A tryptophan sits in a helix of 1,4-dihydroxy-2-naphthoyl-CoA hydrolase from Ectothiorhodospira mobilis, with several leucines and a proline-rich loop nearby. This patch is the target site for a 113-residue nanobody. Every structure and outcome here is computed, and nothing has been measured.

Target sequence: MSAPWQRPIPPQGLDHLIPGTLMEALGIRILGVEGDTLSGTLPVDRRTRQPFGLLHGGASVALAETLGSLAAWLACPEGCVPAGLEINASHLRAVSEGTVTGHARPVRLGRRHQVWTVEIMDEAGRAVCTCRLTVAIQPQRD

Starting nanobody: DVQLQASGGGSVQAGGSLRLSCVASQNLYNMFDEGWYRQVPGSQRERVALITGDYVKYAGSVEGRFTISRDNAKNSIYLQMNNLKPEDSAVYYCRADGFREYWGQGTQVTVSS

Co-folded model of the target and the binder:
Amino acid sequence: MSAPWQRPIPPQGLDHLIPGTLMEALGIRILGVEGDTLSGTLPVDRRTRQPFGLLHGGASVALAETLGSLAAWLACPEGCVPAGLEINASHLRAVSEGTVTGHARPVRLGRRHQVWTVEIMDEAGRAVCTCRLTVAIQPQRD
Amino acid sequence: DVQLQASGGGSVQAGGSLRLSCVASQNLYNMFDEGWYRQVPGSQRERVALITGDYVKYAGSVEGRFTISRDNAKNSIYLQMNNLKPEDSAVYYCRADGFREYWGQGTQVTVSS
Repeated sequence: MSAPWQRPIPPQGLDHLIPGTLMEALGIRILGVEGDTLSGTLPVDRRTRQPFGLLHGGASVALAETLGSLAAWLACPEGCVPAGLEINASHLRAVSEGTVTGHARPVRLGRRHQVWTVEIMDEAGRAVCTCRLTVAIQPQRD
Repeated sequence: DVQLQASGGGSVQAGGSLRLSCVASQNLYNMFDEGWYRQVPGSQRERVALITGDYVKYAGSVEGRFTISRDNAKNSIYLQMNNLKPEDSAVYYCRADGFREYWGQGTQVTVSS
């Protein structure tokens, strides 16, 4: 699939979006785009661990939601906005330290709906979480 | 809800300068980008300048003559327009884009030869 982006994307990435948000609270970073893929990172530390020392599954989903929703918005035609409908996640591997990386890729960029996958991997490239996000595309007329 | 108020337009002779201002009703520090656009009657609105974080981009026709800047403390973006030409005459609109896009009401710039 060719690059789907409908907006100019700065070469230095998109970290200017982080202050004052859940992304800041969890240490999420937006790495930027390459081809049809938007990528970002999530640390595995005191901000993101569940009670028994592993990366919280919800933190993985927060990364996936962040990347998928931002990708959907970047791919959204001018004059339209995405509205999230559903995200699902399957947790495939426990992680206790380091950083995980998410990659959001388009599955279907329709006129009224978009579907994105977000694959989250550990530092060795092993699958940690696989997610699918579905969004509705609506005109911004309000 | 963000509202943008554009100002600073006016009439100048060719070679002159103007500084446009756009004040937002709320802070802009989490918008994806902000910019200035212009429109001549009968034509599509076109982007003149864009700022995304610290990254700026200009239309080729104004590069070297126009400068976009942001002052987050004042919830404002600016367009400094130097060495103005008659073909720069247009209504200039500021824009802030995030989850939703917001437009100012426009300010007229008229450059006489």

Numbering runs sequentially along each chain, with no antibody scheme. That tryptophan is the target's W73, and all mutations are in the binder, whose binding loops are CDR1, CDR2 and CDR3. The starting design is the first running best.

## Trial 1: positions 32, 54 and 100

We begin with F to E at position 32, D to N at 54 and R to H at 100. In CDR1, F32 nestles among the target's R7, L14, W73 and L74, and its backbone hydrogen-bonds to H16. D54 grazes target Q12, and R100 rests on target Q140.

With these mutations, the target is predicted to find the binder a looser partner. No reliable pose emerges. Putting a charge in a largely greasy pocket is a plausible cause.

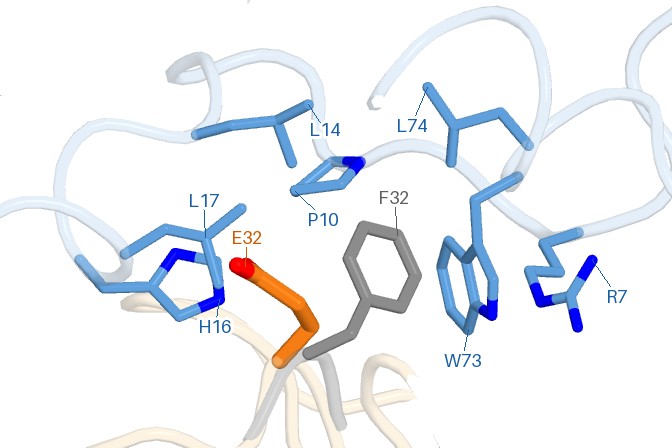
F to E at 32, overlaid on the earlier pose near target L14, W73 and L74, with the old side chain gray, the new one orange and target residues blue. In every panel, a dashed line is a polar contact in that particular model; the text follows the consensus of the predictions, so the two can differ.

## Trial 2: positions 29, 52 and 55

Next come Y to M at position 29, T to Y at 52 and Y to K at 55. Y29 skims the target's H16 and P19. In CDR2, T52 meets target P10, and Y55 covers P10 and P11.

The prediction is that this trio weakens binding. The binder finds no settled placement. Aromatic rings stack well on prolines, so lysine may be a poor substitute at 55.

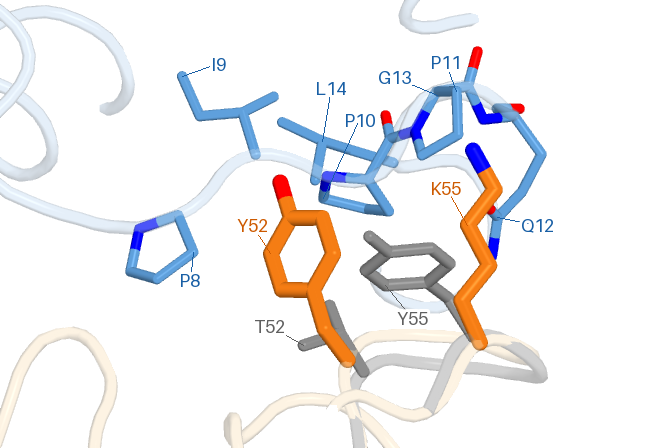
T to Y at 52 and Y to K at 55, overlaid on the earlier pose beside target P8, P10 and P11.

## Trial 3: positions 32, 53 and 98

This trial takes F to M at position 32, G to H at 53 and G to T at 98. F32 occupies its pocket, G53 brushes target H16, and the G98 backbone hydrogen-bonds to target W73.

The mutant is expected to bind less avidly than the running best. Its pose is uncertain. Methionine is greasy but flexible, and may not replace a flat ring.

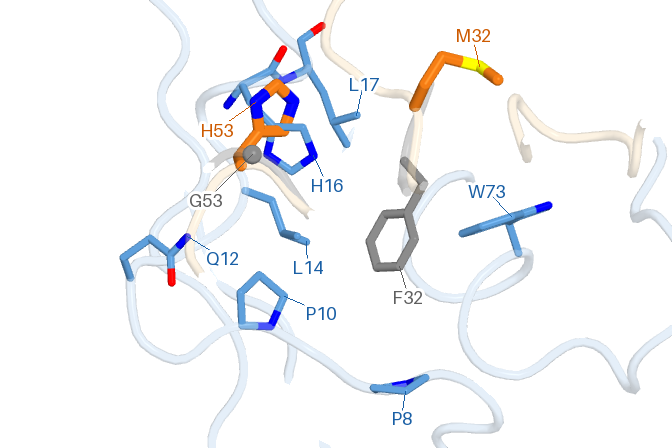
F to M at 32 and G to H at 53, overlaid on the earlier pose near target L14, H16 and W73.

## Trial 4: positions 50, 95 and 99

The mutations are L to Y at position 50, R to Y at 95 and F to G at 99. L50 leans on target P8, and R95 just reaches target E78. In CDR3, F99 lies against the target's V81 and P82, with a backbone hydrogen bond to W73.

After these swaps, the modelled binder likely binds more loosely. It has no dependable pose, perhaps because glycine removes a whole ring and slackens the loop.

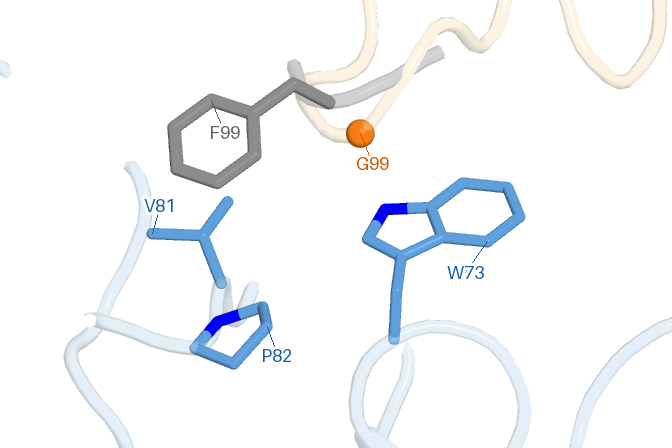
F to G at 99, overlaid on the earlier pose with target W73, V81 and P82.

## Trial 5: positions 32, 55, 95 and 99

Here we have F to I at position 32, Y to R at 55, R to H at 95 and F to A at 99. The three old rings touch the target's pocket, prolines and V81 patch respectively, while R95 sits near target E78.

The target is predicted to find this a looser partner. No convincing complex forms, and with three aromatics removed together, none can be singled out.

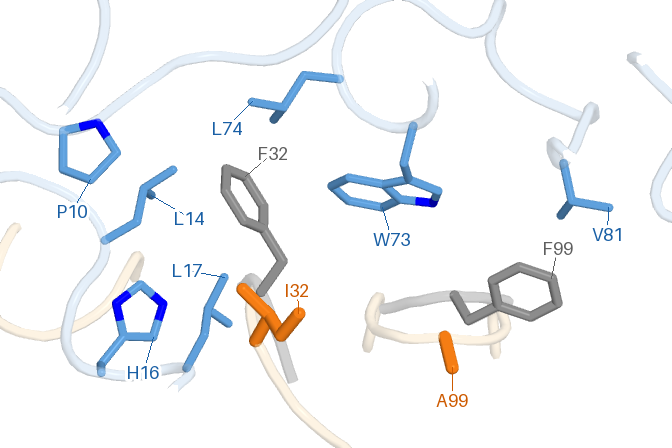
F to I at 32 and F to A at 99, overlaid on the earlier pose near target L14, W73 and V81.

## Trial 6: positions 32, 50, 54 and 100

This set is F to M at position 32, L to I at 50, D to T at 54 and R to H at 100. F32 fills the pocket, while the others touch the target's P8, Q12 (lightly) and Q140.

My guess, from the modelling, is that these weaken binding. The placement is again unreliable. Methionine at 32 recurs with different companions, which casts suspicion on it.

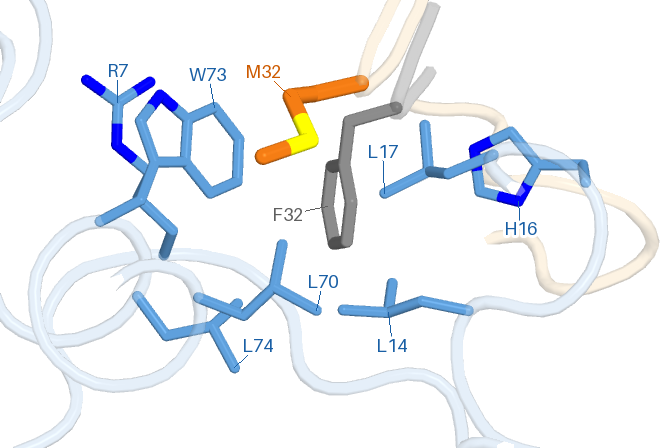
F to M at 32 among target L14, L17, W73 and L74.

## Trial 7: positions 32 and 52

Now we try F to Y at position 32 and T to I at 52. F32 sits against the target's L14, W73 and L74, and T52 against its P10.

This mutant is expected to bind more avidly, and becomes the running best. Y32 keeps those contacts and the backbone bond to target H16, trades R7 for L17, and hydrogen-bonds to the P8 backbone. I52 spans target P8 and P10, though F99 slips off target V81. Tyrosine seems to add a polar anchor while keeping the ring, and isoleucine suits nonpolar prolines. Either could be responsible.

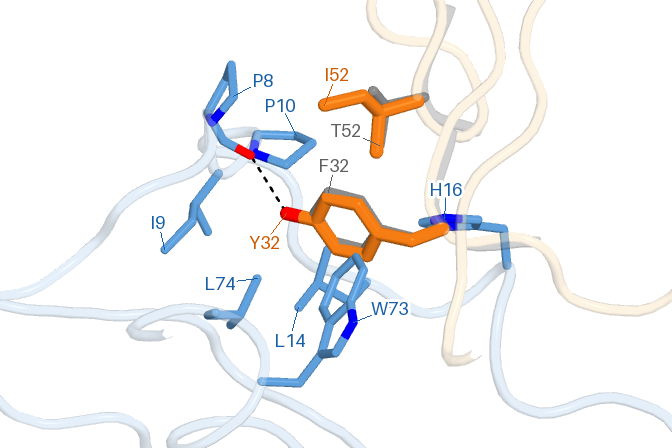
F to Y at 32 and T to I at 52, with target P8, P10, L14 and W73.

## Trial 8: positions 55, 97, 99 and 101

The mutations are Y to W at position 55, D to E at 97, F to W at 99 and E to S at 101. Y55 covers target P10 and P11. D97 forms a salt bridge with target R7 and, like F99, touches W73. The E101 backbone bonds to target Q140.

Afterwards the binder is predicted to bind tighter, and all four carry forward. W55 stretches across the target's P8, P10, P11 and Q12. W99 contacts target W73, V81 and P82 and makes a backbone bond to Q140, which S101 now only grazes. E97 keeps the salt bridge. Broader rings probably help, as may removing an acid that started out near target E78.

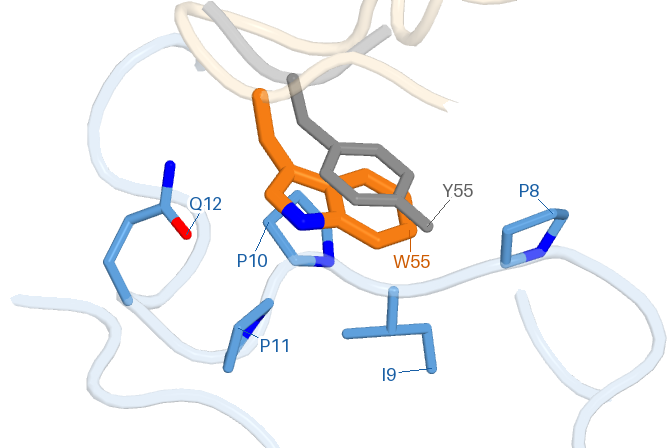
Y to W at 55 along target P8 through Q12.

## Trial 9: positions 31, 32, 98 and 99

We make M to L at position 31, Y to Q at 32, G to I at 98 and W to Y at 99. M31 brushes target H16 and L17, and G98 brushes W73. Y32 holds the pocket and W99 the V81 patch.

The target is predicted to find this a far looser partner. There is no trustworthy pose. Glutamine can hydrogen-bond, but probably cannot fill the pocket as a ring does.

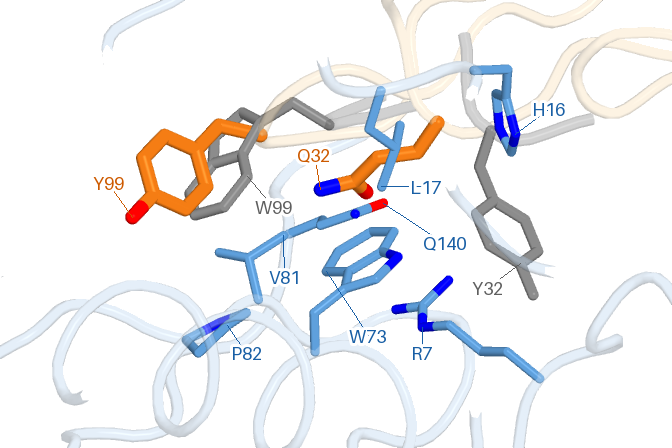
Y to Q at 32 and W to Y at 99, with target L17, W73 and V81.

## Trial 10: positions 32 and 50

This pair is Y to W at position 32 and L to N at 50. Y32 hydrogen-bonds to the backbone of target P8, a residue L50 also leans on.

The prediction is that the pair greatly weakens binding. W32 stays in the pocket but lacks the P8 bond, and N50 makes no lasting contact. Those losses may outweigh small gains elsewhere, such as W55 reaching target I9.

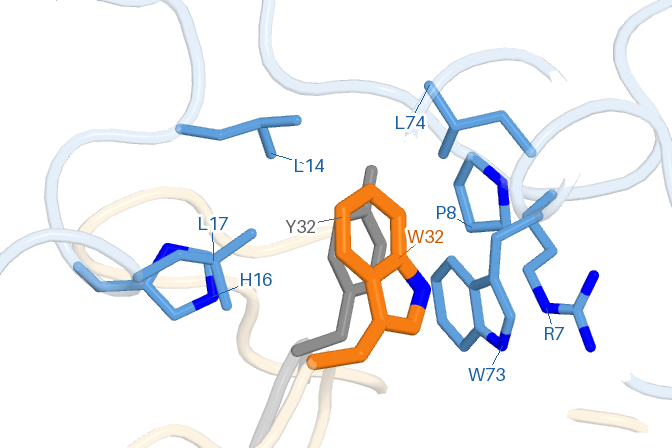
Y to W at 32 among target P8, L14, L17 and W73.

## Trial 11: positions 53, 57, 98 and 100

Next are G to K at position 53, K to R at 57, G to N at 98 and R to Y at 100. K57 rests on target P8. The others lightly touch the target's H16, W73 and Q140 to D142, respectively.

The mutant is expected to bind about as the running best does, and is not kept. K53 meets target H16, the N98 backbone bonds to Q140 and Y100 lies on R141, while R57 loses its contact. Extra contacts at the rim apparently need not add up to a gain.

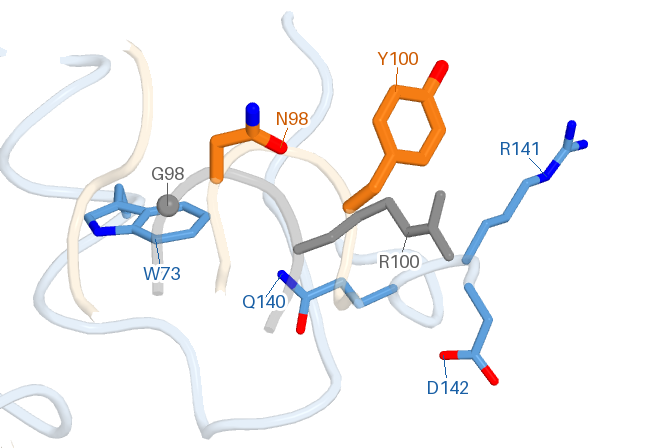
R to Y at 100 and G to N at 98, with target W73, Q140 and R141.

## Trial 12: positions 32, 55, 98 and 99

This trial combines Y to P at position 32, W to Y at 55, G to N at 98 and W to F at 99. Y32 bonds through its backbone to target H16, W55 covers the prolines, G98 skims W73, and W99 covers V81 and P82.

After this, the modelled binder likely binds far more loosely. Its pose is unresolved. Proline lacks both an aromatic ring and a backbone NH, and two other rings shrink alongside it.

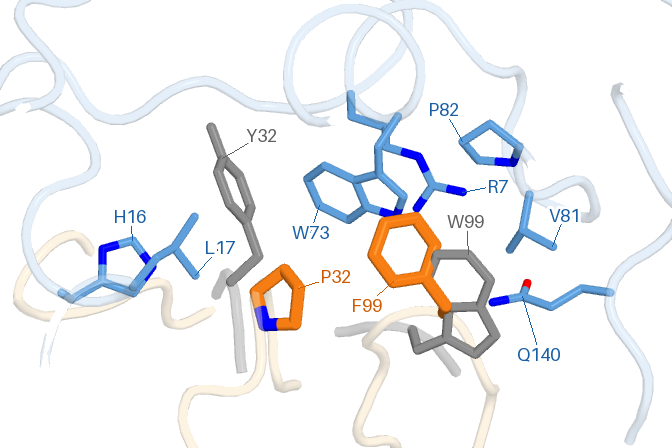
Y to P at 32 and W to F at 99, near target H16, W73 and V81.

## Trial 13: positions 32, 53 and 98

The mutations are Y to W at position 32, G to E at 53 and G to R at 98. Y32 bonds to target P8 and H16, while the glycines graze its H16 and W73.

The target is predicted to find this a much looser partner. W32 reaches target L70 but makes neither hydrogen bond, and I52 leaves P8. E53 meets target H16, and R98 merely skims W73. Both tryptophan variants at 32 lack the P8 bond, suggesting that bulk cannot replace the hydroxyl.

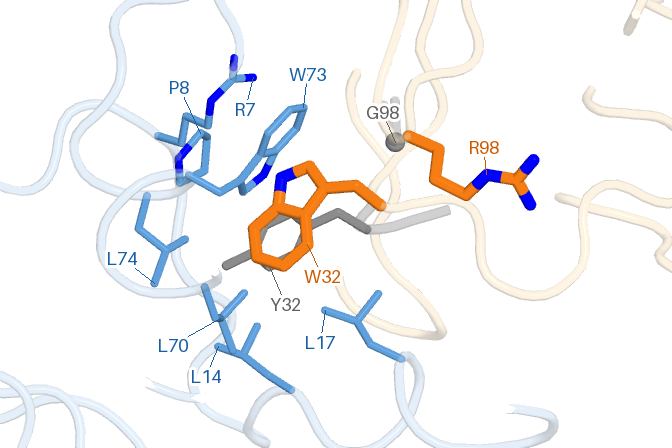
Y to W at 32 and G to R at 98, with target P8, L70 and W73.

## Trial 14: positions 53, 97 and 100

Here come G to N at position 53, E to Q at 97 and R to G at 100. E97 pairs with target R7 and touches W73. G53 and R100 only brush the target's H16 and tail, respectively.

My guess, from the modelling, is that binding stays about the same, so the running best stands. Q97 hydrogen-bonds to target R7 and Q140, N53 bonds to Q12 and G13, and G100 remains marginal. The salt bridge looks dispensable, though the new bonds may compensate.

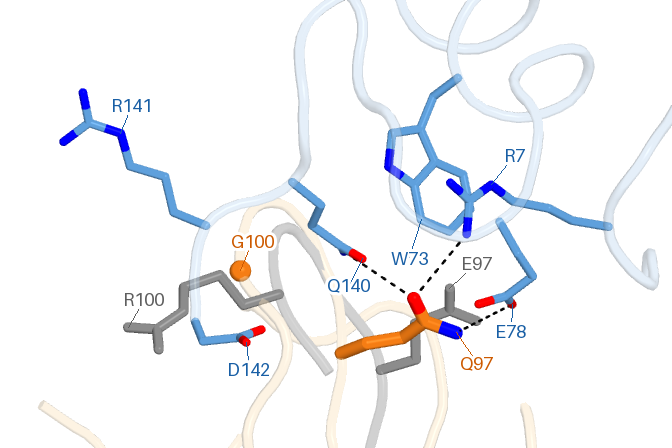
E to Q at 97 and R to G at 100, with target R7, W73 and Q140.

## Trial 15: positions 32, 52, 55 and 101

We try Y to R at position 32, I to V at 52, W to M at 55 and S to T at 101. Y32 fills the pocket, I52 and W55 cover target P8 and P10, and S101 grazes target Q140.

This mutant is expected to bind far less avidly. No credible pose appears. A positive charge among leucines and near target R7 is probably costly, as is thinner cover over the prolines.

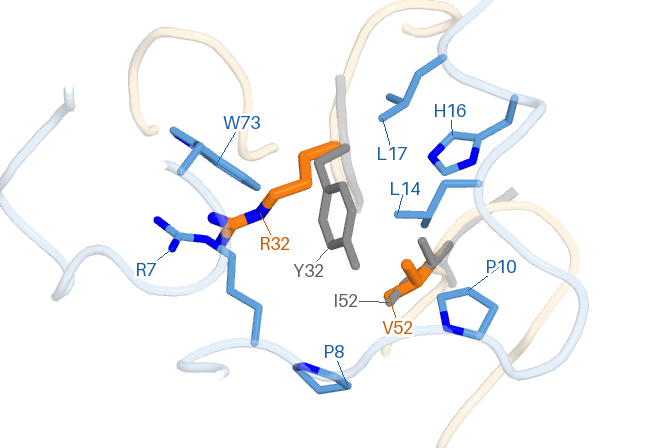
Y to R at 32 and I to V at 52, overlaid on the earlier pose near target R7, P8 and L14.

## Trial 16: positions 34, 97 and 98

The mutations are E to T at position 34, E to L at 97 and G to S at 98. E34 has no lasting target contact, E97 pairs with target R7 and touches W73, and G98 skims W73.

After these, the binder is predicted to bind tighter, making this the running best. L97 gives up the salt bridge but stays on target W73, and Y29 settles onto target P19. T34 and S98 add no new contact. Leucine may suit the tryptophan's face better than an acid does, but the contacts do not settle the cause.

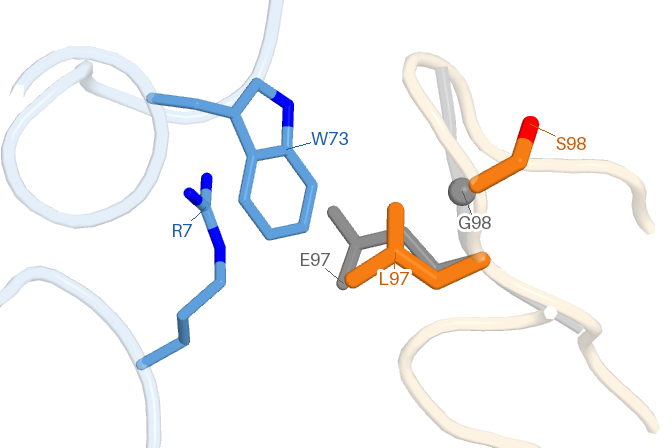
E to L at 97 and G to S at 98, beside target R7 and W73.

## Trial 17: positions 53, 57 and 100

This set is G to L at position 53, K to E at 57 and R to E at 100. G53 brushes target H16, while K57 and R100 rest on its P8 and Q140.

The target is predicted to find this a far looser partner. L53 meets target H16 and E100 stays on Q140, but E57 nearly leaves P8 and I52 loses it. Earlier substitutions at 57 and 100 were tolerated together, so negative charge may be the trouble, perhaps near target D142.

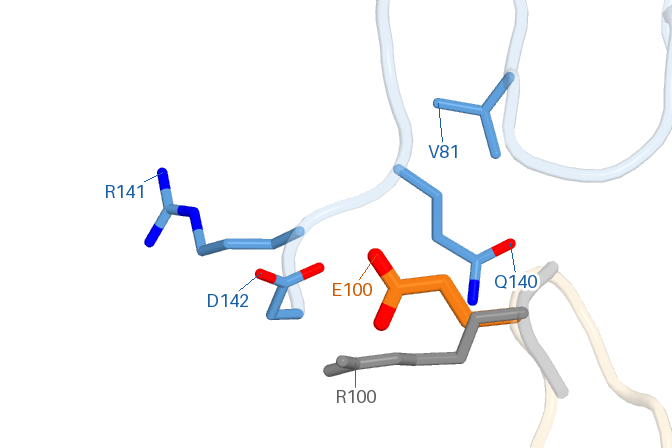
R to E at 100, with target Q140, R141 and D142.

## Trial 18: positions 31 and 57

Here we make M to Y at position 31 and K to Y at 57. M31 skims target H16 and L17, and K57 leans on target P8.

The prediction is that binding is roughly unchanged, and neither is kept. Y31 only brushes target H16, and Y57 takes over the P8 contact. Elsewhere, binder R47 gains a salt bridge to target E78 while Y29 leaves P19, plausibly an even trade.

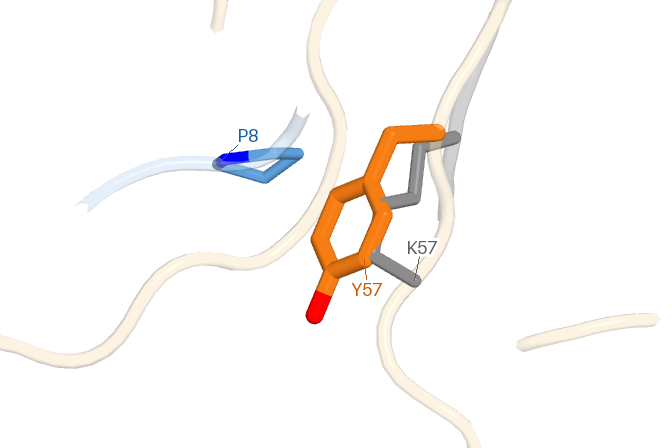
K to Y at 57 beside target P8.

## What this target wants

The overall best is the design from trial 16, which accumulates Y32, T34, I52, W55, L97, S98, W99 and S101. Its modelled interface is confident, and it is predicted to bind far better than the start.

Final sequence: DVQLQASGGGSVQAGGSLRLSCVASQNLYNMYDTGWYRQVPGSQRERVALIIGDWVKYAGSVEGRFTISRDNAKNSIYLQMNNLKPEDSAVYYCRALSWRSYWGQGTQVTVSS

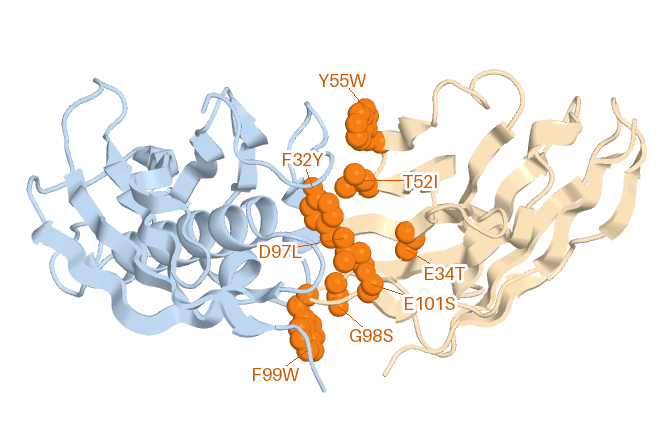
The whole final complex, with the target pale blue, the binder pale orange and side chains that differ from the start as orange spheres.

Since mutations always came in groups, single-position preferences are inferences. The predictions favor tyrosine at binder position 32, its ring among the target's L14, L17, W73 and L74 and its hydroxyl reaching the P8 backbone. They favor nonpolar cover for the target's proline loop, from L50, I52 and a broad W55. In CDR3, they favor leucine at 97 against target W73 and tryptophan at 99 against V81. Near target E78, the final binder offers a salt bridge from R95 and a hydrogen bond from S101.

The predictions argue against charged, non-aromatic or oversized residues at 32, against losing the rings at 55 and 99, and, more tentatively, against acids at 57 and 100. Rim positions such as 31 and 53 accept some changes, with no predicted gain.